Varying a minibinder against prefoldin subunit beta

The binder covers a mostly helical surface of prefoldin subunit beta from Methanosarcina acetivorans, formed by stretches near the two ends of the target chain. Leucine, isoleucine, valine and phenylalanine provide nonpolar patches there, interspersed with glutamines.

The target sequence is: MTSELPPQIQNQIAQLQQVQQQVQALAMQKSQIEAMQKESKMALEELEKLADDAVVYRNVGELVIKTSKEESVSKLKDREETLSLRLQSISRQEERLTTRFKQLQEQIQQALGPKAQ

The starting minibinder, 93 residues long, is: SNSSGAGGVDTPEERAFARFALQAISLLFSNVSFMEVPEVVKLLRIIQGMIRNGVSKEDIKKALMPHLKKLAKSKSKKIRKSAKYTIDMLNAN

Co-folded model of the target and the binder:
Amino acid sequence: MTSELPPQIQNQIAQLQQVQQQVQALAMQKSQIEAMQKESKMALEELEKLADDAVVYRNVGELVIKTSKEESVSKLKDREETLSLRLQSISRQEERLTTRFKQLQEQIQQALGPKAQ
Amino acid sequence: SNSSGAGGVDTPEERAFARFALQAISLLFSNVSFMEVPEVVKLLRIIQGMIRNGVSKEDIKKALMPHLKKLAKSKSKKIRKSAKYTIDMLNAN
């Protein structure tokens, strides 16, 4: 009879490597969204310094469109809400990956030898 | 469970298992930030058991010594003590 040990632990190692890759990808996405939040918050802070009737411009693709302080604040607040929802989704994915990592850790520890009583 | 009860790693199957075990432990320690203190200590105890059961100290050093040295500088006293003990076991005659 051949030993089946290498296939089981090899599969668990492959899954752990996959989790590690997914964590790295998620960290990059999170960093990008956090940078966008920082830019949005900085813009809101600068807008607050302006008079209510100040002329403001925004970029829409290749166009520069005249807008208002009020409209700019509204759009930045909407963007902040969208970015916050994306971060919540990333947080849920991070929790799932952490749970999967801990499950693989337990399985690997059990496969490696007898547990202390 | 198919072990003959011998006190060492003498068969090709036992040596293969030990190599895969070291690879798995190394991957876990590479992601130690996901682990809590008790789980890290448990992995260190598994390594200590491998040493007592005759797994090659040179193989363990090659795979894990960089991780063990980092863990010996951990903020956790439990991790530091267990890691230092494991290093001492590897360096013993």

All structures and effects described here come from computer predictions of the complex, and none is measured. Each trial alters the parent sequence, meaning the best design so far, and is compared with it.

Would I regret ordering Phe20 to Leu, where the binder's first helix meets target Pro6, Ile9 and Gln10? Not really; predicted binding is about the same, and the parent sequence stays. Leucine lies against target Leu5, Gln10 and Ile13, suggesting that a smaller nonpolar side chain can stand in for the ring.

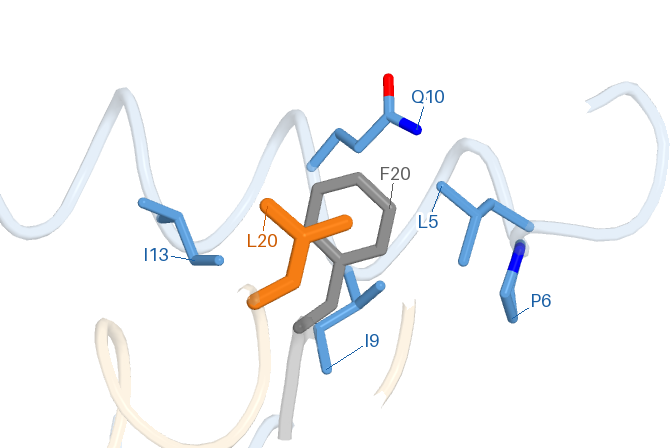
Phe20 to Leu, with the old side chain gray, the new one orange, and target Leu5, Pro6, Ile9, Gln10 and Ile13 blue. These views use one predicted model apiece and draw its polar contacts as dashes; a bond that most other predictions lack is treated as absent in the text.

What happens with Glu39 to Ala, which removes a second-helix side chain that touches and hydrogen-bonds to target Gln105? Predicted binding improves, and this variant becomes the parent sequence. Ala39 makes a backbone hydrogen bond with target Gln109. Perhaps glutamate's hydrogen bond does not repay the cost of drawing its charge partly out of water.

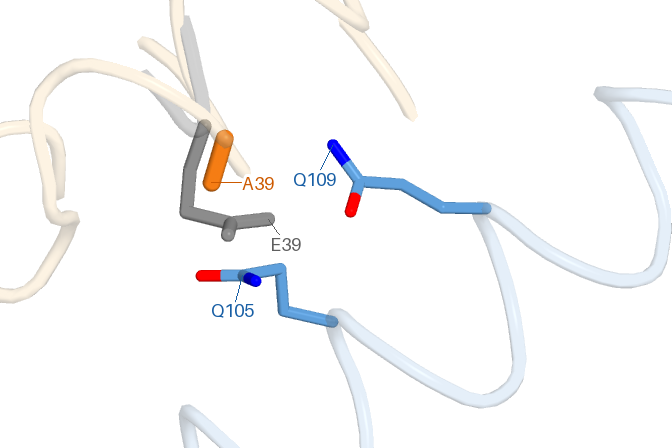
Glu39 to Ala, with target Gln105 and Gln109.

Is Leu28 to Phe an upgrade, at a first-helix position resting on target Leu16, Phe101 and Gln105? No, it is a predicted downgrade. The ring keeps those partners and adds target Ile108, but the binder shifts, and its Phe17, Ala24 and Met35 each lose a contact while others form. The extra bulk may disturb the surrounding fit.

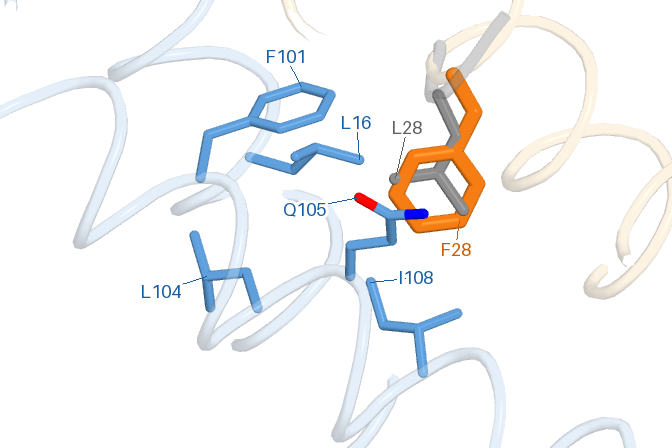
Leu28 to Phe, with target Leu16, Phe101, Gln105 and Ile108.

Should Gln23 to Tyr, where the first helix touches target Ile13, go into affinity maturation? No; it is predicted to undermine binding. Tyrosine keeps that contact and hydrogen-bonds to target Gln17, but binder Phe17 and Ile46 both lose hold of target Leu112. The lost nonpolar packing may outweigh the new bond.

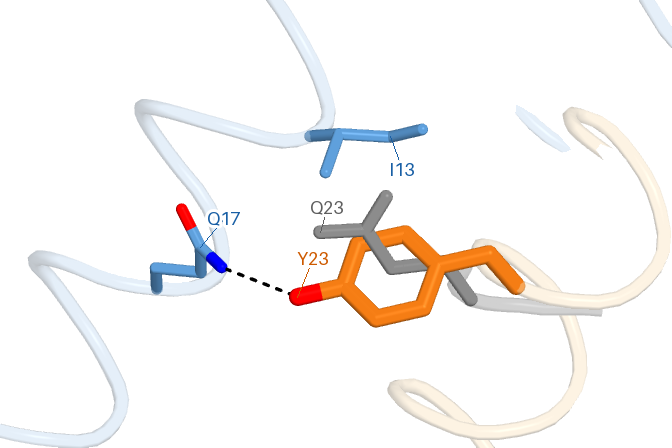
Gln23 to Tyr, with target Ile13 and Gln17.

Would I regret ordering Pro12 to His with Lys42 to Tyr? Binder Pro12, in the first helix, has no consistent target contact, and Lys42, in the second, grazes target Gln109. I probably would, since predicted binding is far worse. The binder cannot be placed reliably, so contacts offer no explanation and neither mutation can be singled out.

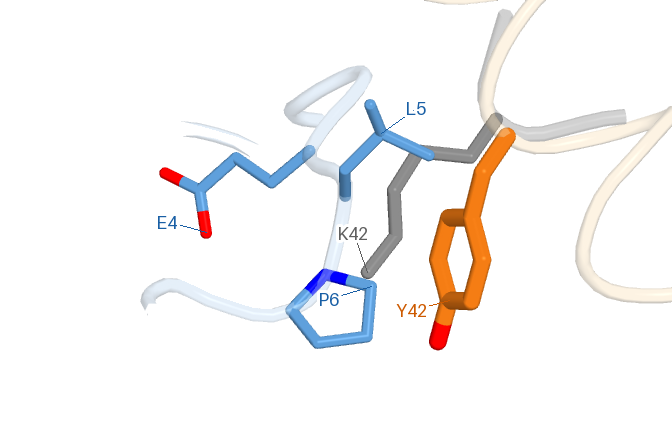
Lys42 to Tyr, with the old binder overlaid on the new pose and target Glu4, Leu5 and Pro6 shown.

What happens when the binder carries Glu13 to Ser and Lys42 to Ser? Its first-helix Glu13 has no steady partner on the target, while Lys42 only brushes target Gln109. Predicted binding stays level, and neither mutation is kept. Ser13 skims target Pro6 and Ser42 skims Gln109, so both seem to be peripheral positions that accept a small polar residue.

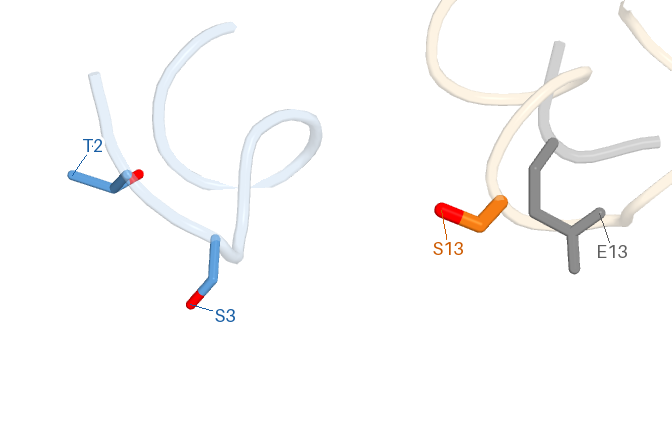
Glu13 to Ser, with target Thr2 and Ser3.

Is Ala24 to Phe with Ala39 to Gln an upgrade? Binder Ala24, in the first helix, sits against target Ile13 and Ile108, and Ala39 has its backbone bond with target Gln109. The pair is a large predicted downgrade, with no dependable binding arrangement. A ring may not fit between the isoleucines, although the glutamine could also contribute.

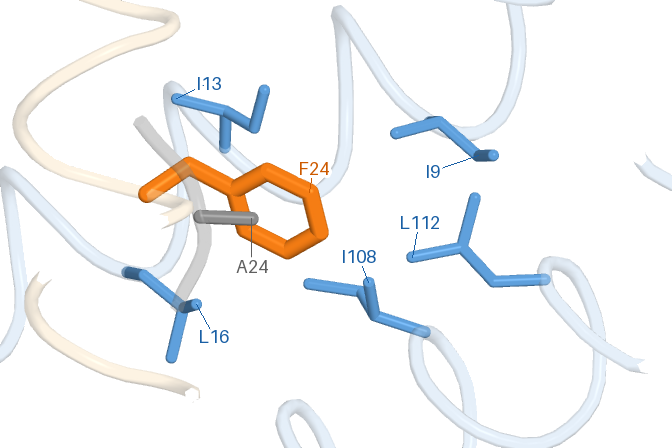
Ala24 to Phe, with target Ile9, Ile13, Leu16, Ile108 and Leu112.

Should Ser30 to Thr, at a binder position just touching target Gln20, go into affinity maturation? It is optional; predicted binding is essentially unaffected, and serine stays. Threonine touches the same glutamine just as lightly, so its extra methyl group probably finds little to cover.

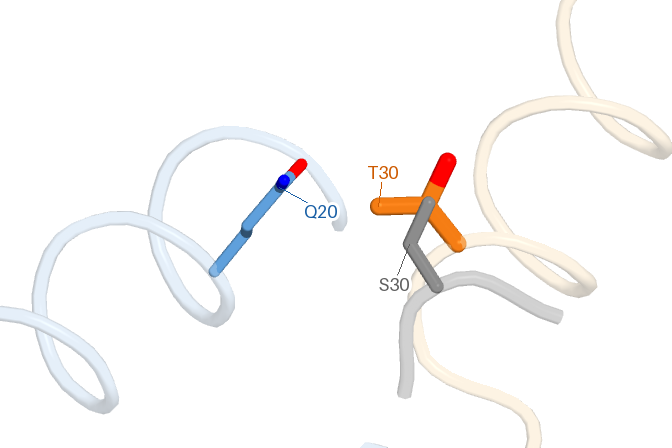
Ser30 to Thr, with target Gln20.

Would I regret ordering Glu13 to Tyr, replacing a binder residue with no lasting target contact? Probably; predicted binding gets worse. Tyrosine reaches target Thr2, Glu4 and Leu5, while binder Phe17 loses target Leu112. Contacts at the tip of the target chain may be a poor exchange for that nonpolar packing.

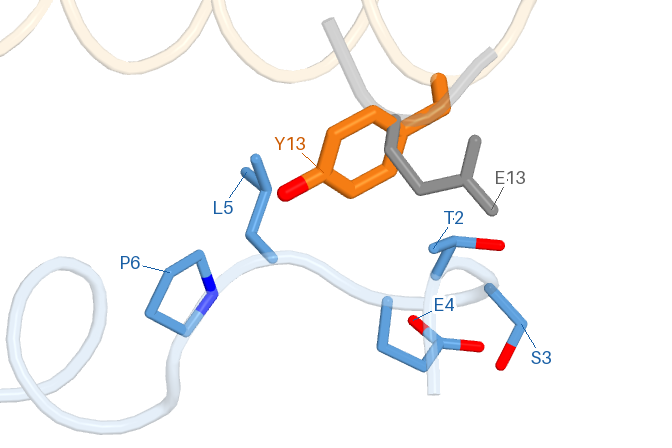
Glu13 to Tyr, with target Thr2 through Pro6.

What happens with Phe34 to Leu and Ala39 to Thr? Binder Phe34 ends the first helix against target Val23 and Phe101, and Ala39 has a backbone bond with target Gln109. Predicted binding holds level, so the parent sequence stays. Leu34 retains only target Phe101, Thr39 meets target Gln105, and binder Glu36 loses its salt bridge to target Lys102. Gains and losses may cancel.

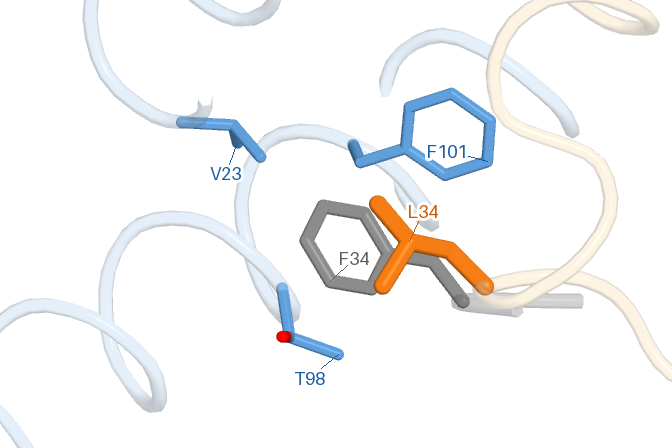
Phe34 to Leu, with target Val23, Thr98 and Phe101.

Is Glu13 to Leu with Phe34 to Asp an upgrade, given that the glutamate has no regular partner and the ring covers target Val23 and Phe101? No, it is a steep predicted downgrade, and the binder's placement becomes uncertain. Putting a charge against a nonpolar patch is a plausible cause, but this trial cannot separate the mutations.

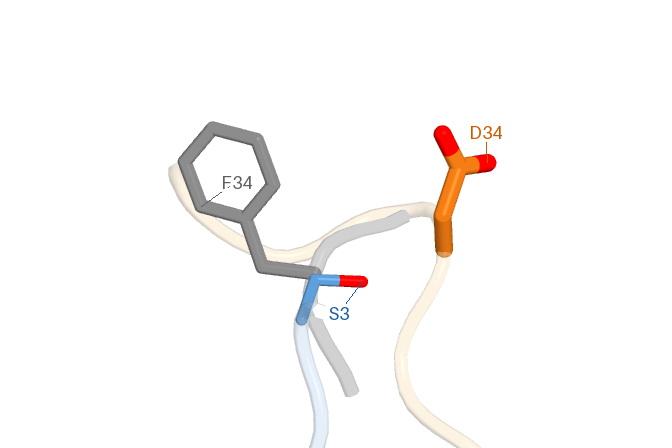
Phe34 to Asp, with the old binder overlaid on the new pose and target Ser3 shown.

Should Leu28 to Phe with Met35 to Tyr go into affinity maturation? Binder Leu28 touches target Leu16, and shares target Phe101 and Gln105 with the binder's loop residue Met35. The pair should stay out, as it is predicted to undermine binding severely. No trustworthy pose emerges. Two rings may crowd this patch, and Phe28 is already unfavorable alone.

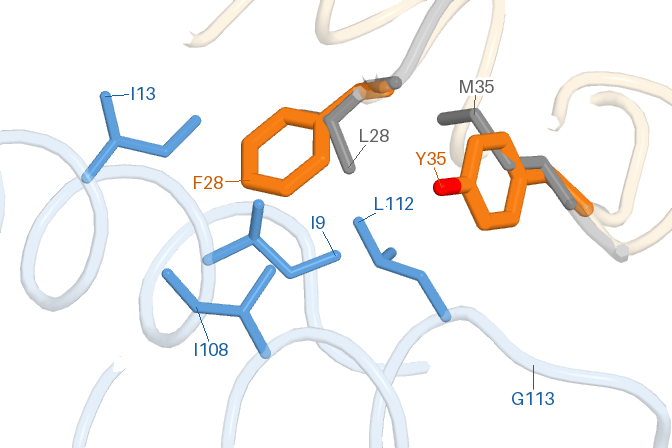
Leu28 to Phe and Met35 to Tyr, with the old binder overlaid on the new pose and target Ile9, Ile13, Ile108 and Leu112 shown.

Would I regret ordering Phe20 to Leu with Phe34 to Met? In the parent sequence, Phe20 now rests on target Leu5 and Ile13, and Phe34 on target Val23 and Phe101. I would not; predicted binding improves, and both mutations are carried forward. Leu20 contacts target Pro6, Ile9, Gln10 and Ile13, while Met34 keeps both of the ring's partners. These side chains may settle more easily than rigid rings. Leu20 alone is neutral in the starting design, which hints at a role for Met34, but the backgrounds differ and Met34 is not tested alone.

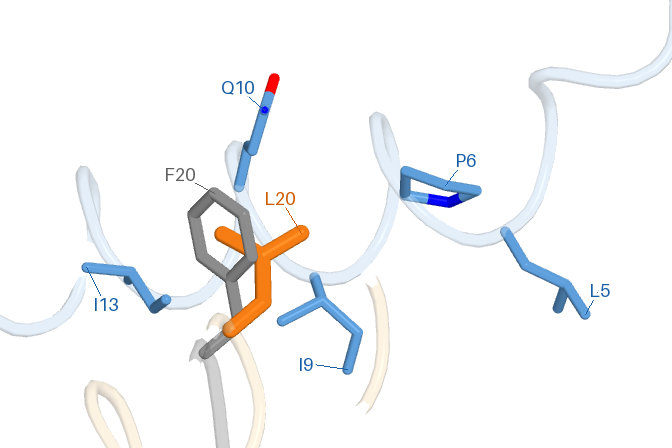
Phe20 to Leu, with target Leu5, Pro6, Ile9, Gln10 and Ile13.

What happens with Leu27 to Val, where the first helix leans on target Leu16 and Gln17? Binding is expected to stay level, and leucine remains. Valine reaches the same two residues, so a shorter nonpolar side chain appears sufficient.

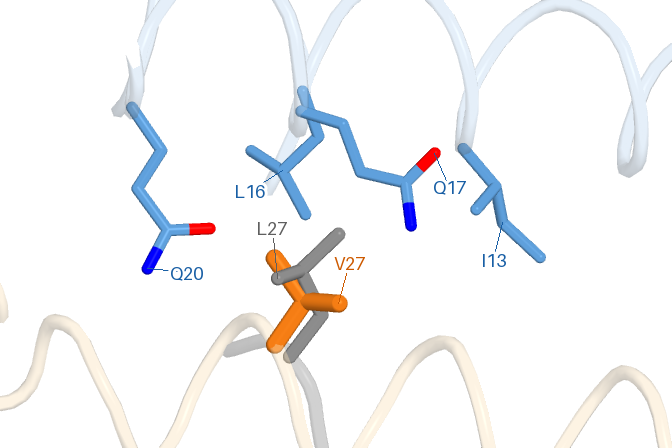
Leu27 to Val, with target Ile13, Leu16, Gln17 and Gln20.

Is Ala16 to Glu an upgrade, at a first-helix position with no stable target contact? Yes, it is a slight predicted upgrade, and it joins the parent sequence. Glutamate only just reaches target Gln10. A polar side chain may suit this edge of the interface, but so light a contact does not explain the gain.

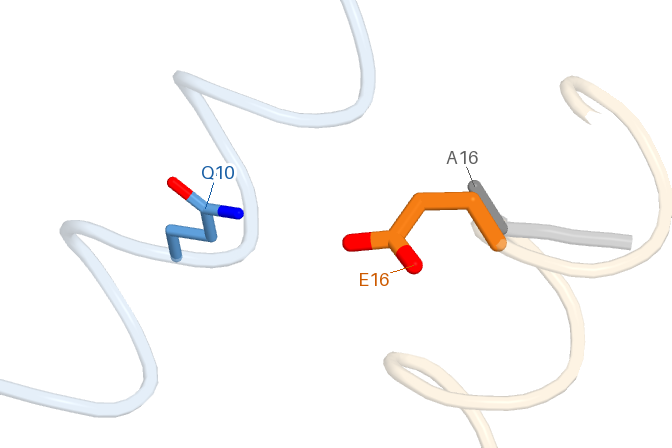
Ala16 to Glu, with target Gln10.

Should Met35 to Trp, where the binder's loop lies on target Phe101 and Gln105, go into affinity maturation? No; it is predicted to weaken binding greatly. The binder has no convincing placement, and this time one mutation is responsible. The broad, rigid indole probably cannot fit where flexible methionine does.

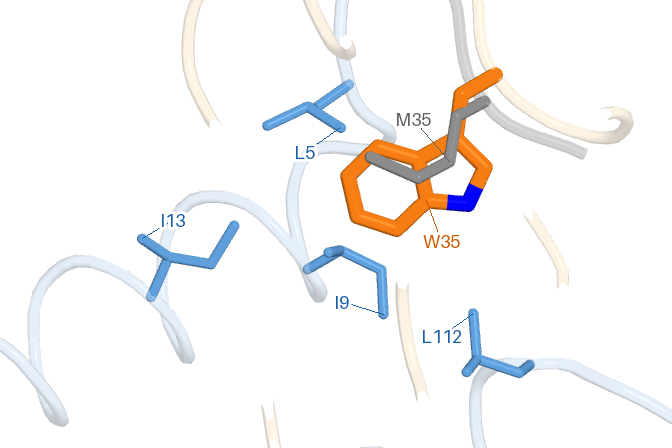
Met35 to Trp, with the old binder overlaid on the new pose and target Leu5, Ile9, Ile13 and Leu112 shown.

Would I regret ordering Leu28 to Tyr with Met35 to Asn, when both old residues touch target Phe101 and Gln105 and the leucine also reaches target Leu16? Probably; computed binding is far worse, and the pose is unresolved. Tyrosine may overfill the site while the short, polar asparagine gives up nonpolar packing, though their separate effects are unknown.

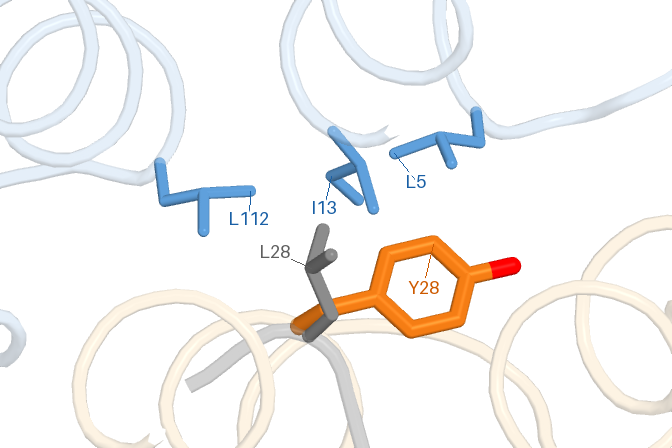
Leu28 to Tyr, with the old binder overlaid on the new pose and target Leu5, Ile13 and Leu112 shown.

What happens with Leu27 to Arg and Ile46 to Tyr? Binder Leu27 contacts target Leu16 and Gln17, and Ile46, in the second helix, contacts target Gln109 and Leu112. Predicted binding deteriorates sharply. Arg27 keeps the old contacts and adds hydrogen bonds to target Gln20, while Tyr46 bonds to the backbone of target Leu112 and lies along Leu112, Pro114 and Lys115. However, binder Leu20 and Ala21 each lose a nonpolar contact, and binder Arg52 approaches the like-charged target Lys115. These costs may exceed the gains, with neither mutation isolated as the cause.

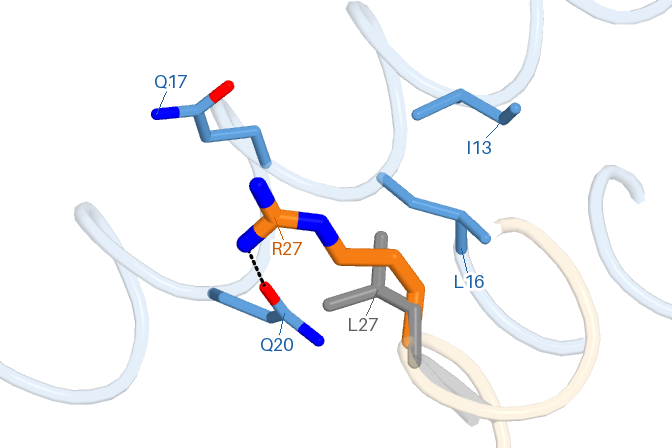
Leu27 to Arg, with target Ile13, Leu16, Gln17 and Gln20.

Is Met34 to Trp an upgrade, where the binder covers target Val23 and Phe101? No, it is predicted to be a sideways move, and methionine stays. Tryptophan keeps both partners and adds target Leu97 and Thr98. This helix end seems to have room for bulk without rewarding it.

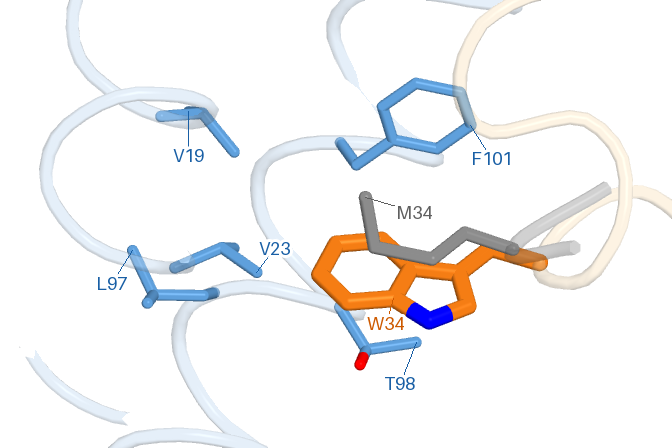
Met34 to Trp, with target Val23, Leu97, Thr98 and Phe101.

The best design overall carries Ala16 to Glu, Phe20 to Leu, Phe34 to Met and Glu39 to Ala. Its predicted binding is far better than that of the start, and confidence in its modelled interface is moderate.

Its sequence is: SNSSGAGGVDTPEEREFARLALQAISLLFSNVSMMEVPAVVKLLRIIQGMIRNGVSKEDIKKALMPHLKKLAKSKSKKIRKSAKYTIDMLNAN

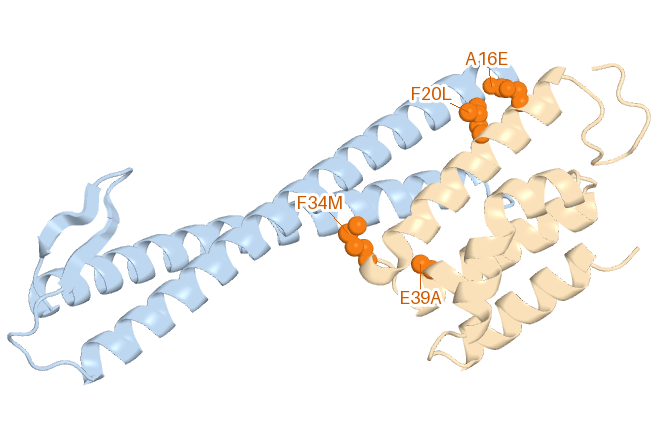
The whole final complex, with the target pale blue, the binder pale orange and the side chains that differ from the start as orange spheres.

For this target, the predictions favor a largely nonpolar binder face with closely fitted side chains. Binder Leu20, Gln23, Ala24 and Leu27 follow the target helix from Pro6 to Gln17, while binder Phe17, Ala21, Ile25 and Ile46 gather around target Leu112. Binder Leu28, Asn31, Met34 and Met35 cover target Phe101. Nearby, binder Glu36 pairs with target Lys102, and binder Ala39 and Leu43 meet target Gln109.

On the binder, the predictions favor keeping leucine at 28 and methionine at 35, choosing alanine over glutamate at 39, and pairing leucine at 20 with methionine at 34. Position 24 is probably best left small, 27 accepts leucine or valine, 34 tolerates nonpolar residues of several sizes, and glutamate at 16 helps slightly. They disfavor aromatic rings at 28 and 35 and tyrosine at 13 or 23. Evidence from paired mutations also cautions, less directly, against aspartate at 34, arginine at 27 with tyrosine at 46, and histidine at 12 with tyrosine at 42. Preserving the existing nonpolar fit appears to matter more than adding contacts or hydrogen bonds.